The target is a Terrabacteria protein containing a pyridoxamine 5'-phosphate oxidase N-terminal domain. Its binding site combines a positively charged patch, exposed strand residues, and a helix and loops bearing aromatic and aliphatic side chains.

Target sequence: MSVIPEKEIKILNSTSLAHIATIGPHHEPQSTPVWFDWDGTYVRFSQTKARQKYRNLKRDPHIALSITDPTNLYHYLEIRGKVVRIEEDPQRTFIDSLAKKYLGVDHYPYNQPGDEYVIFYIQSEHTTSMDIQPERATSTD

Starting minibinder, 84 residues: QPVTDELLEKAAAAIAEYAFMRENGDPDDDIDFGFLIALFFSVGLSPEDIKKTMKAAKNDPEKGQKLNEAFEKNFAKAMAEAQQ

In silico complex, binder last:
């Protein structure tokens, strides 16, 4: 079962970026923004095998994500957990689905020759969230 | 609302910077998909602006051509500036 509060599912389905943190080969953190989705069980994101995040997560599956609501800076969701599955995406259907979510196009337009895409599945183990409403008239979608 | 030449120019600048950094950057810096969105934000495009601009460029050959031409101009500028 997901530990993500029901009220935070909306931010997971939004076009927010997830700022992920992974552990480098010398135990140093690396944090970068990524596209992601929520499949009802896992937070998922895509990367090519050429990226440092791929090497980090192959070595150490621990990951944290910070997702800020772009309509309310005082609303964020942090997820801490582990990558529990890495799946090949040779047909690029998953990266194309993320391009649809974030760019509104059917196919990711910036593939490079030799790119090998994978899907990371994140099992959420801990969450922290904050939602401070500055006014009674909240910005809802 | 129609996608203006100004929106196309801003989108092209972000895409050109992204392409420049991917080609000329340290591969360990993970210049990836989320970075492109951050670049769009840095030039003032909202999530709605991004979607309608990219969709218009795909569906309207004239806007697609304008985006590509602006991209090439900005990319060439970035390459020239990197040599200074």
């Amino acid at each position: 079962m997901s530990v993500i509060p029901e009220k935070e599912i909306k931010i997971l389905n939004s076009t927010s970026l997830a700022h992920i943190a992974t552990i480098g080969p010398h135990h140093e953190p690396q944090s970068t923004p990524v596209w992601f989705d929520w499949d009802g069980t896992y937070v998922r994101f895509s990367q090519t095998k050429a990226r440092q995040k791929y090497r980090n997560l192959k070595r150490d599956p621990h990951i944290a994500l910070s997702i800020t609501d772009p309509t309310n800076l005082y609303h964020y969701l942090e997820i801490r957990g582990k990558v529990v599955r890495i799946e090949e995406d040779p047909q690029r259907t998953f990266i194309d689905s993320l391009a649809k979510k974030y760019l509104g196009v059917d196919h990711y337009p910036y593939n490079q020759p030799g790119d090998e895409y994978v899907i990371f599945y994140i099992q959420s183990e801990h969450t922290t969230s904050m939602d401070i409403q500055p006014e009674r008239a909240t910005s809802t979608d | 609302q129609p996608v203006t030449d100004e929106l196309l120019e801003k989108a092209a600048a972000a895409i050109a910077e992204y392409a420049f950094m991917r080609e000329n950057g340290d591969p360990d810096d993970d210049i990836d998909f989320g970075f492109l969105i951050a670049l769009f934000f840095s030039v003032g495009l909202s999530p709605e602006d991004i979607k309608k601009t990219m969709k218009a460029a795909k569906n309207d050959p004239e806007k697609g051509q304008k985006l590509n031409e602006a991209f090439e101009k900005n990319f060439a500028k970035a390459m020239a500036e990197a040599q200074q």

All structures and outcomes described here come from model predictions, and none from experiment. Each design is built from, and compared with, the best so far, called the working design.

The first design puts asparagine in place of Asp28 and glutamate in place of Asp30, both in the loop after binder helix 1. Asp28 forms a salt bridge with target Arg55, while Asp30 pairs with target Lys53 and hydrogen-bonds to the backbone of Gln52 and Lys53. The variant scores below the start and cannot be placed reliably. Lost charge at 28 or extra length at 30 could be responsible.

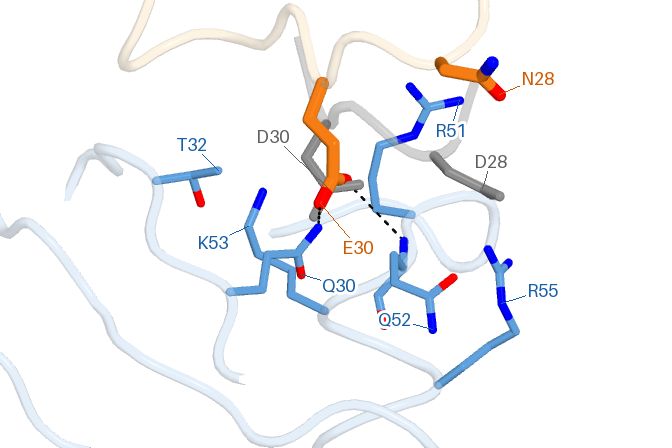
Binder replacements Asn28 and Glu30 near target Lys53 and Arg55, with old side chains gray, new ones orange and target residues blue. The close-ups each come from a single predicted structure, whose polar contacts are dashed; a bond that most other predictions lack is treated as absent in the text.

Next come tryptophan in place of loop residue Asp32, which contacts target Gln47 and Lys53, and alanine in place of Ile37, which reaches from helix 2 to target Leu17, Trp35 and Tyr102. This design is predicted to destabilize the complex greatly. Its binding mode is uncertain, but it plausibly sacrifices both polar bonds and hydrophobic packing.

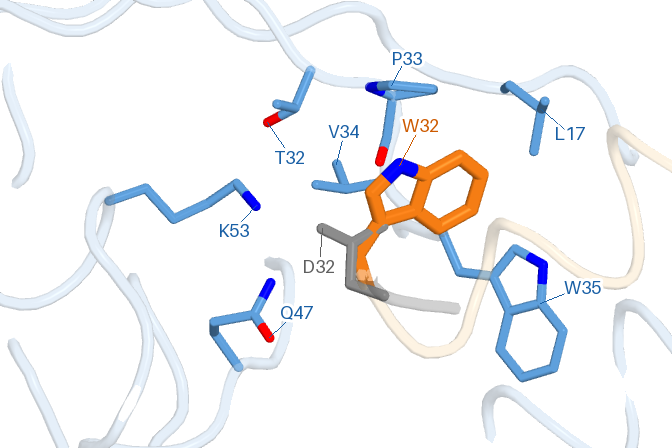
Tryptophan in place of binder Asp32, with target Trp35, Gln47 and Lys53.

Another design has histidine in place of Asp30, the partner of target Lys53, and tryptophan in place of Lys51, which hydrogen-bonds from helix 3 to the backbone of target Lys101. It scores far below the start. No dependable structure emerges, and losing either polar interaction may be costly.

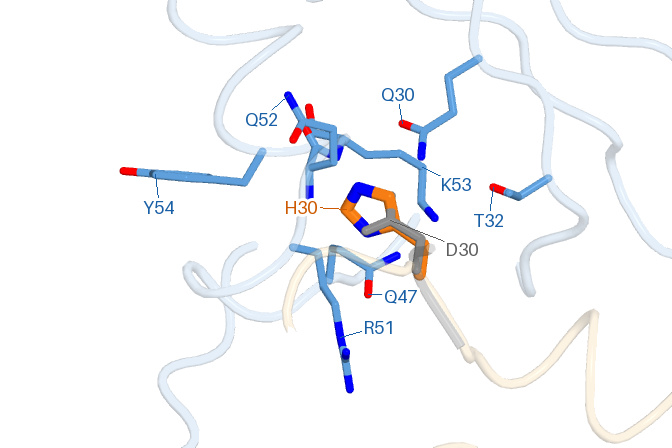
Histidine in place of binder Asp30, overlaid on the earlier pose near target Arg51, Gln52 and Lys53.

Farther along helix 3, tyrosine goes in place of Lys58, which has no lasting target contact. The design scores about level with the start, which is kept. The ring rests against target Val105, apparently adding little.

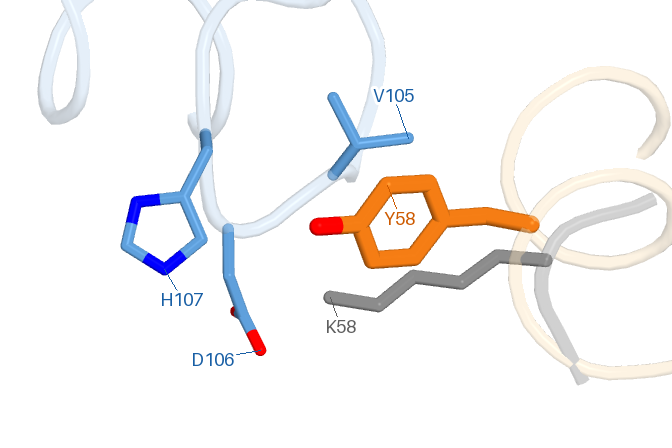
Tyrosine in place of binder Lys58, beside target Val105, Asp106 and His107.

In helix 1, consider tryptophan in place of Tyr18, which hydrogen-bonds to target Tyr108 and lies against Tyr110. The replacement is predicted to stabilize the complex greatly and enters the working design. Trp18 keeps the Tyr110 contact without the hydrogen bond. Binder Lys51 gains packing with target Leu103 and Gly104, while binder Arg22 lets go of target Tyr110, Gln112 and Asp115. The larger ring may seat the binder better, though the contacts alone do not explain so large a gain.

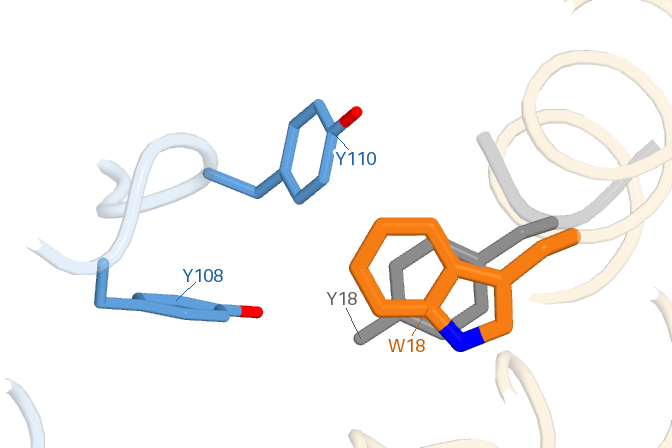
Tryptophan in place of binder Tyr18, with target Tyr108 and Tyr110.

Back in the loop, glutamine goes in place of Asp29, which only grazes target Gln30 and Thr32, and asparagine in place of Asp30, which nestles against target Arg51, Gln52 and Lys53. The result scores far below the working design, with no reliable placement. Asparagine resembles aspartate in shape, so the loss of negative charge beside a basic patch is a likely cause.

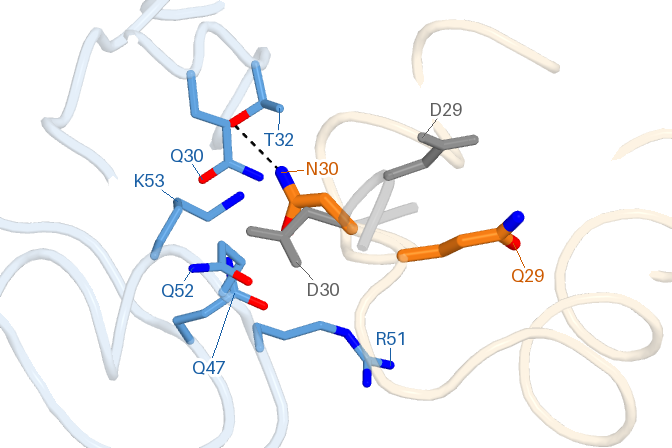
Binder replacements Gln29 and Asn30, near target Gln30, Thr32 and Lys53.

Helix 3 receives valine in place of Ile50 and glutamate in place of Lys51. Both original residues touch target Leu103, and the lysine also contacts Gly104 and the Lys101 backbone. The prediction is a strongly destabilized complex of uncertain geometry. Valine offers less packing surface, and glutamate cannot donate a hydrogen bond to a backbone carbonyl; either could matter.

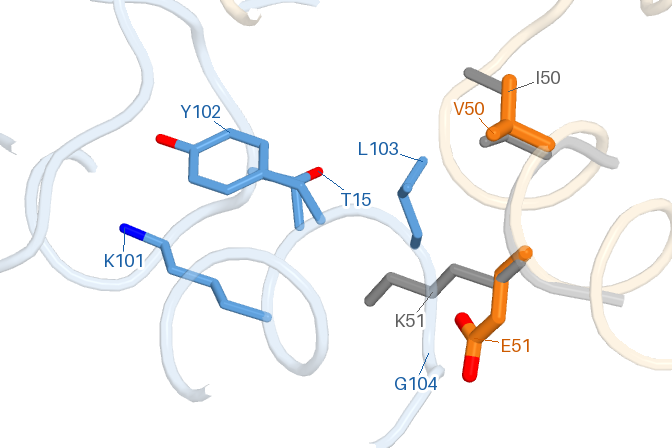
Binder replacements Val50 and Glu51, near target Lys101, Leu103 and Gly104.

A related design has leucine in place of Ile50, against target Leu103, and leucine in place of Lys55, near the like charge of target Lys100. It scores far below the working design and yields no trustworthy pose. Any relief of repulsion seems outweighed, perhaps by altered branching at 50 or lost polarity at 55.

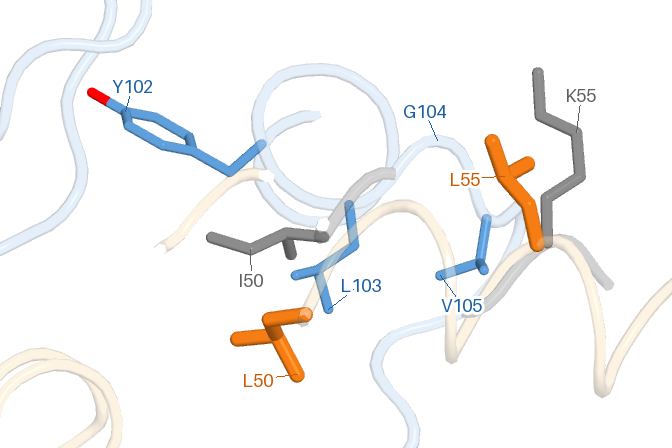
Binder replacements Leu50 and Leu55, with target Tyr102 through Val105.

Now take valine in place of Asp32, which hydrogen-bonds to target Gln47 and pairs with Lys53. This single replacement is predicted to destabilize the complex severely. The new contacts are unresolved, but a nonpolar, branched side chain probably suits these polar neighbors poorly.

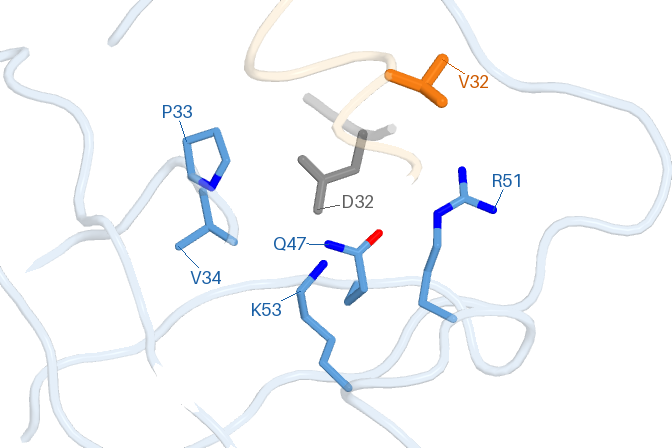
Valine in place of binder Asp32, near target Gln47, Arg51 and Lys53.

With glutamate in place of Lys58, which still lacks a steady target partner, the design scores above the working design and succeeds it. Glu58 lies against target Val105 and Asp106 and hydrogen-bonds to the backbone of Asp106 and His107. Binder Lys55 also gains a salt bridge to target Asp106. These bonds, absent with tyrosine at 58, appear to outweigh having two acids close together.

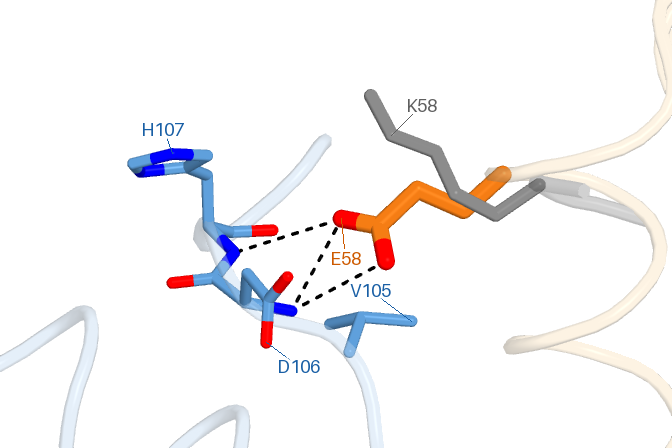
Glutamate in place of binder Lys58, beside target Val105, Asp106 and His107.

The next design puts histidine in place of Phe35, which brushes target Pro33 from helix 2, and glutamine in place of Pro47, a helix 3 residue with no persistent target contact. Together they are predicted to stabilize the complex, and both are kept. His35 fits against target Thr32 and Pro33, while binder Gln47 touches target Thr15 and hydrogen-bonds to the Tyr102 backbone. Either addition may offset the accompanying loss of the salt bridge between binder Asp32 and target Lys53.

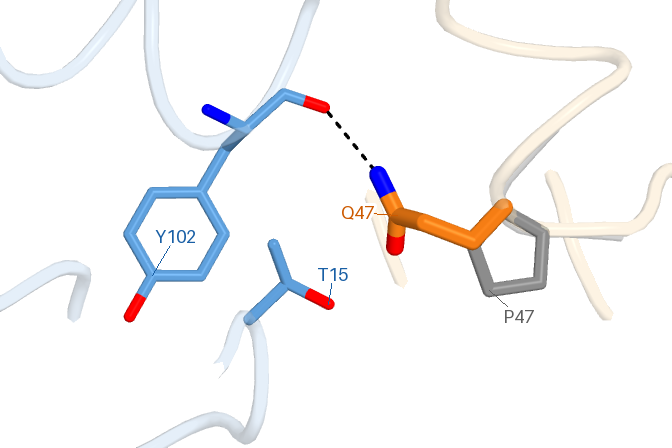
Glutamine in place of binder Pro47, with target Thr15 and Tyr102.

Glutamate in place of Asp30, at target Lys53, is now combined with phenylalanine in place of Met54, which contacts target Leu103 and Tyr110 from helix 3. The pair scores far below the working design. Both new residues keep the old contacts, adding target Thr32 and Val105 respectively, and binder Asp32 regains its salt bridge. However, binder Lys55 and Glu58 lose their bonds to target Asp106, and Glu58 leaves Val105. The ring may crowd that region, or the longer acid may strain the binder loop.

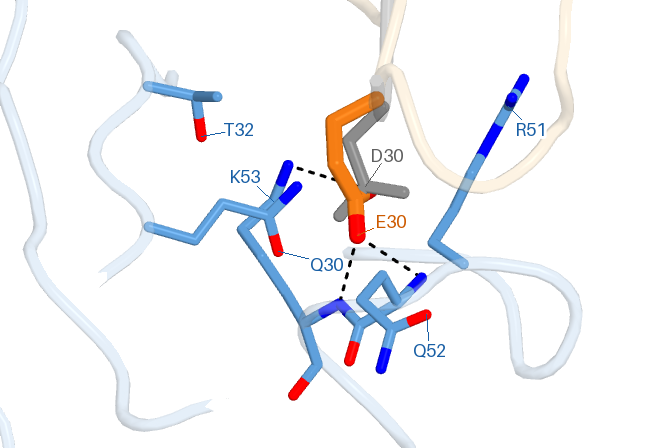
Glutamate in place of binder Asp30, near target Thr32, Arg51, Gln52 and Lys53.

Another loop design has tyrosine in place of Pro27, which skims target Arg51, and lysine in place of Asp30, which bonds to target Gln52 and Lys53. A large destabilization is predicted. Tyr27 finds no steady partner, Lys30 makes only a hydrogen bond from its backbone to target Arg51, and binder Asp28 loses target Gln30 and Arg55. Charge reversal probably dislodges this stretch, despite contacts regained by binder Arg22 and Asp32.

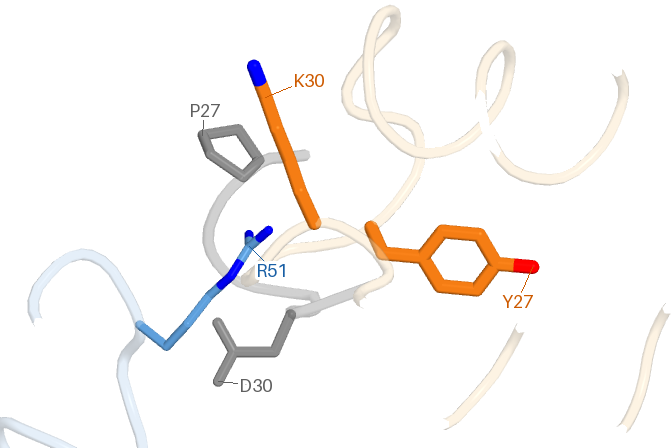
Binder replacements Tyr27 and Lys30 near target Arg51, with the old binder overlaid on the new pose.

Helix 2 takes glycine in place of Phe33, whose ring touches target Trp35, Ile95, Tyr108 and Tyr117, and isoleucine in place of Ala38, which has no consistent contact. This design scores above the working design, and both replacements carry forward. Gly33 retains only the hydrogen bond from its backbone to target Trp35. Ile38 covers target Leu17 and Pro33, and binder Asp28 gains contact with target Gln52. New packing may repay the loss of the ring, or removing it may relieve strain; the two cannot be separated here.

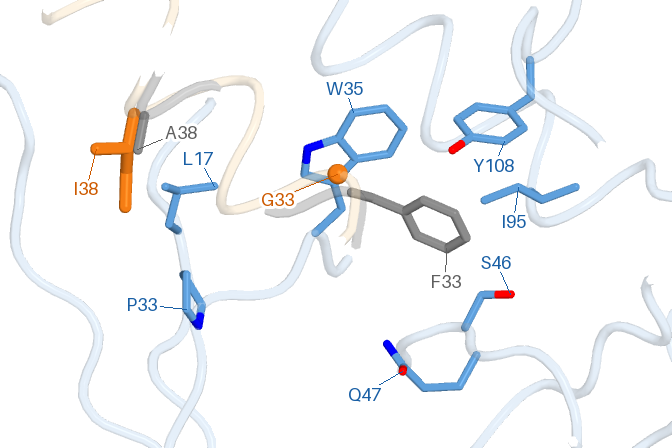
Binder replacements Gly33 and Ile38, with target Leu17, Pro33, Trp35, Ile95 and Tyr108.

Serine now goes in place of Asp28, which contacts target Gln30, Gln52 and Arg55, and phenylalanine in place of Lys63, on helix 4 without a target partner. Predicted stability is essentially unchanged, and neither is kept. Ser28 preserves the Gln30 and Gln52 contacts, while Phe63 stays unengaged. Binder Asp32 gains packing with target Arg51 as binder His35 leaves target Thr32. The salt bridge to Arg55 thus seems dispensable.

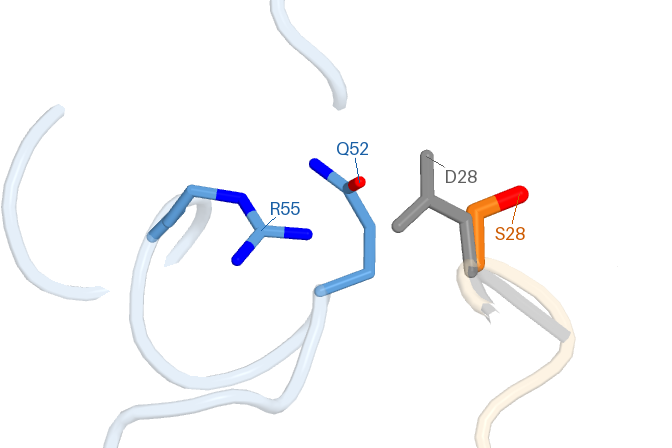
Serine in place of binder Asp28, near target Gln52 and Arg55.

Consider tyrosine in place of Gly34, where helix 2 lightly touches target Leu17, Pro33, Val34 and Trp35. The design scores far below the working design. The tyrosine presses against target Leu17, Pro33 and Val34 and hydrogen-bonds to Lys53, and some contacts form elsewhere. Yet binder Asp28 loses target Gln30 and Gln52, and binder Asp30 loses its packing with target Lys53. The added bulk likely displaces the loop.

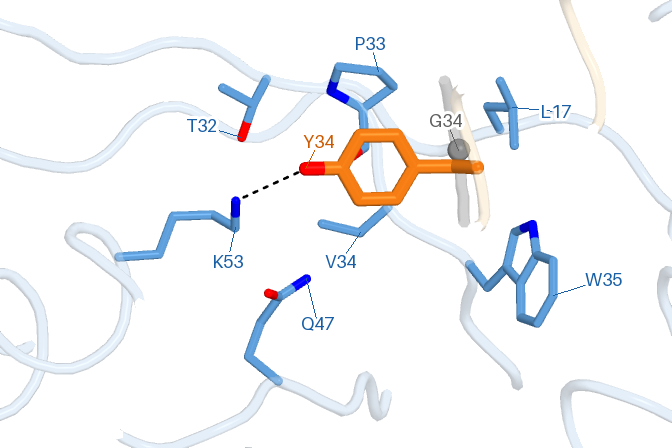
Tyrosine in place of binder Gly34, among target Leu17, Pro33, Val34 and Lys53.

The best design overall carries Trp18, Gly33, His35, Ile38, Gln47 and Glu58. It scores far above the start, and its interface is predicted with confidence.

Final sequence: QPVTDELLEKAAAAIAEWAFMRENGDPDDDIDGGHLIILFFSVGLSQEDIKKTMKAAENDPEKGQKLNEAFEKNFAKAMAEAQQ

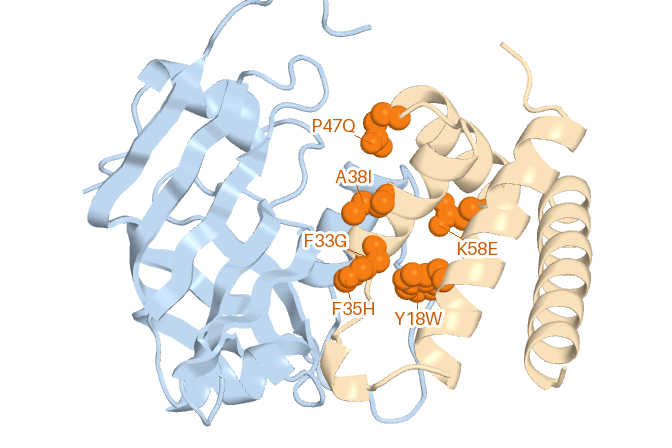
The final complex, with the target pale blue, the binder pale orange and side chains that differ from the start as orange spheres.

Against this target, the predictions favor short acids at binder positions 30 and 32, facing target Arg51 and Lys53, while position 28 appears to tolerate losing its charge. Every design replacing Asp30 scores lower, although each includes a second replacement.

In the helices, they favor binder Trp18 against target Tyr110, glycines at 33 and 34, His35 over target Pro33, and isoleucines at 37 and 38 around target Leu17. Helix 3 does best with Ile50 and Met54 against target Leu103, with binder Gln47, Lys51 and Glu58 bonding to the target backbone, and with Lys55 paired to target Asp106. The predictions argue against neutralizing or reversing the central loop acids, adding bulk at 34, or reshaping the side chains around target Leu103. Extra contacts at one position are worth little if neighboring anchors are pushed out of place.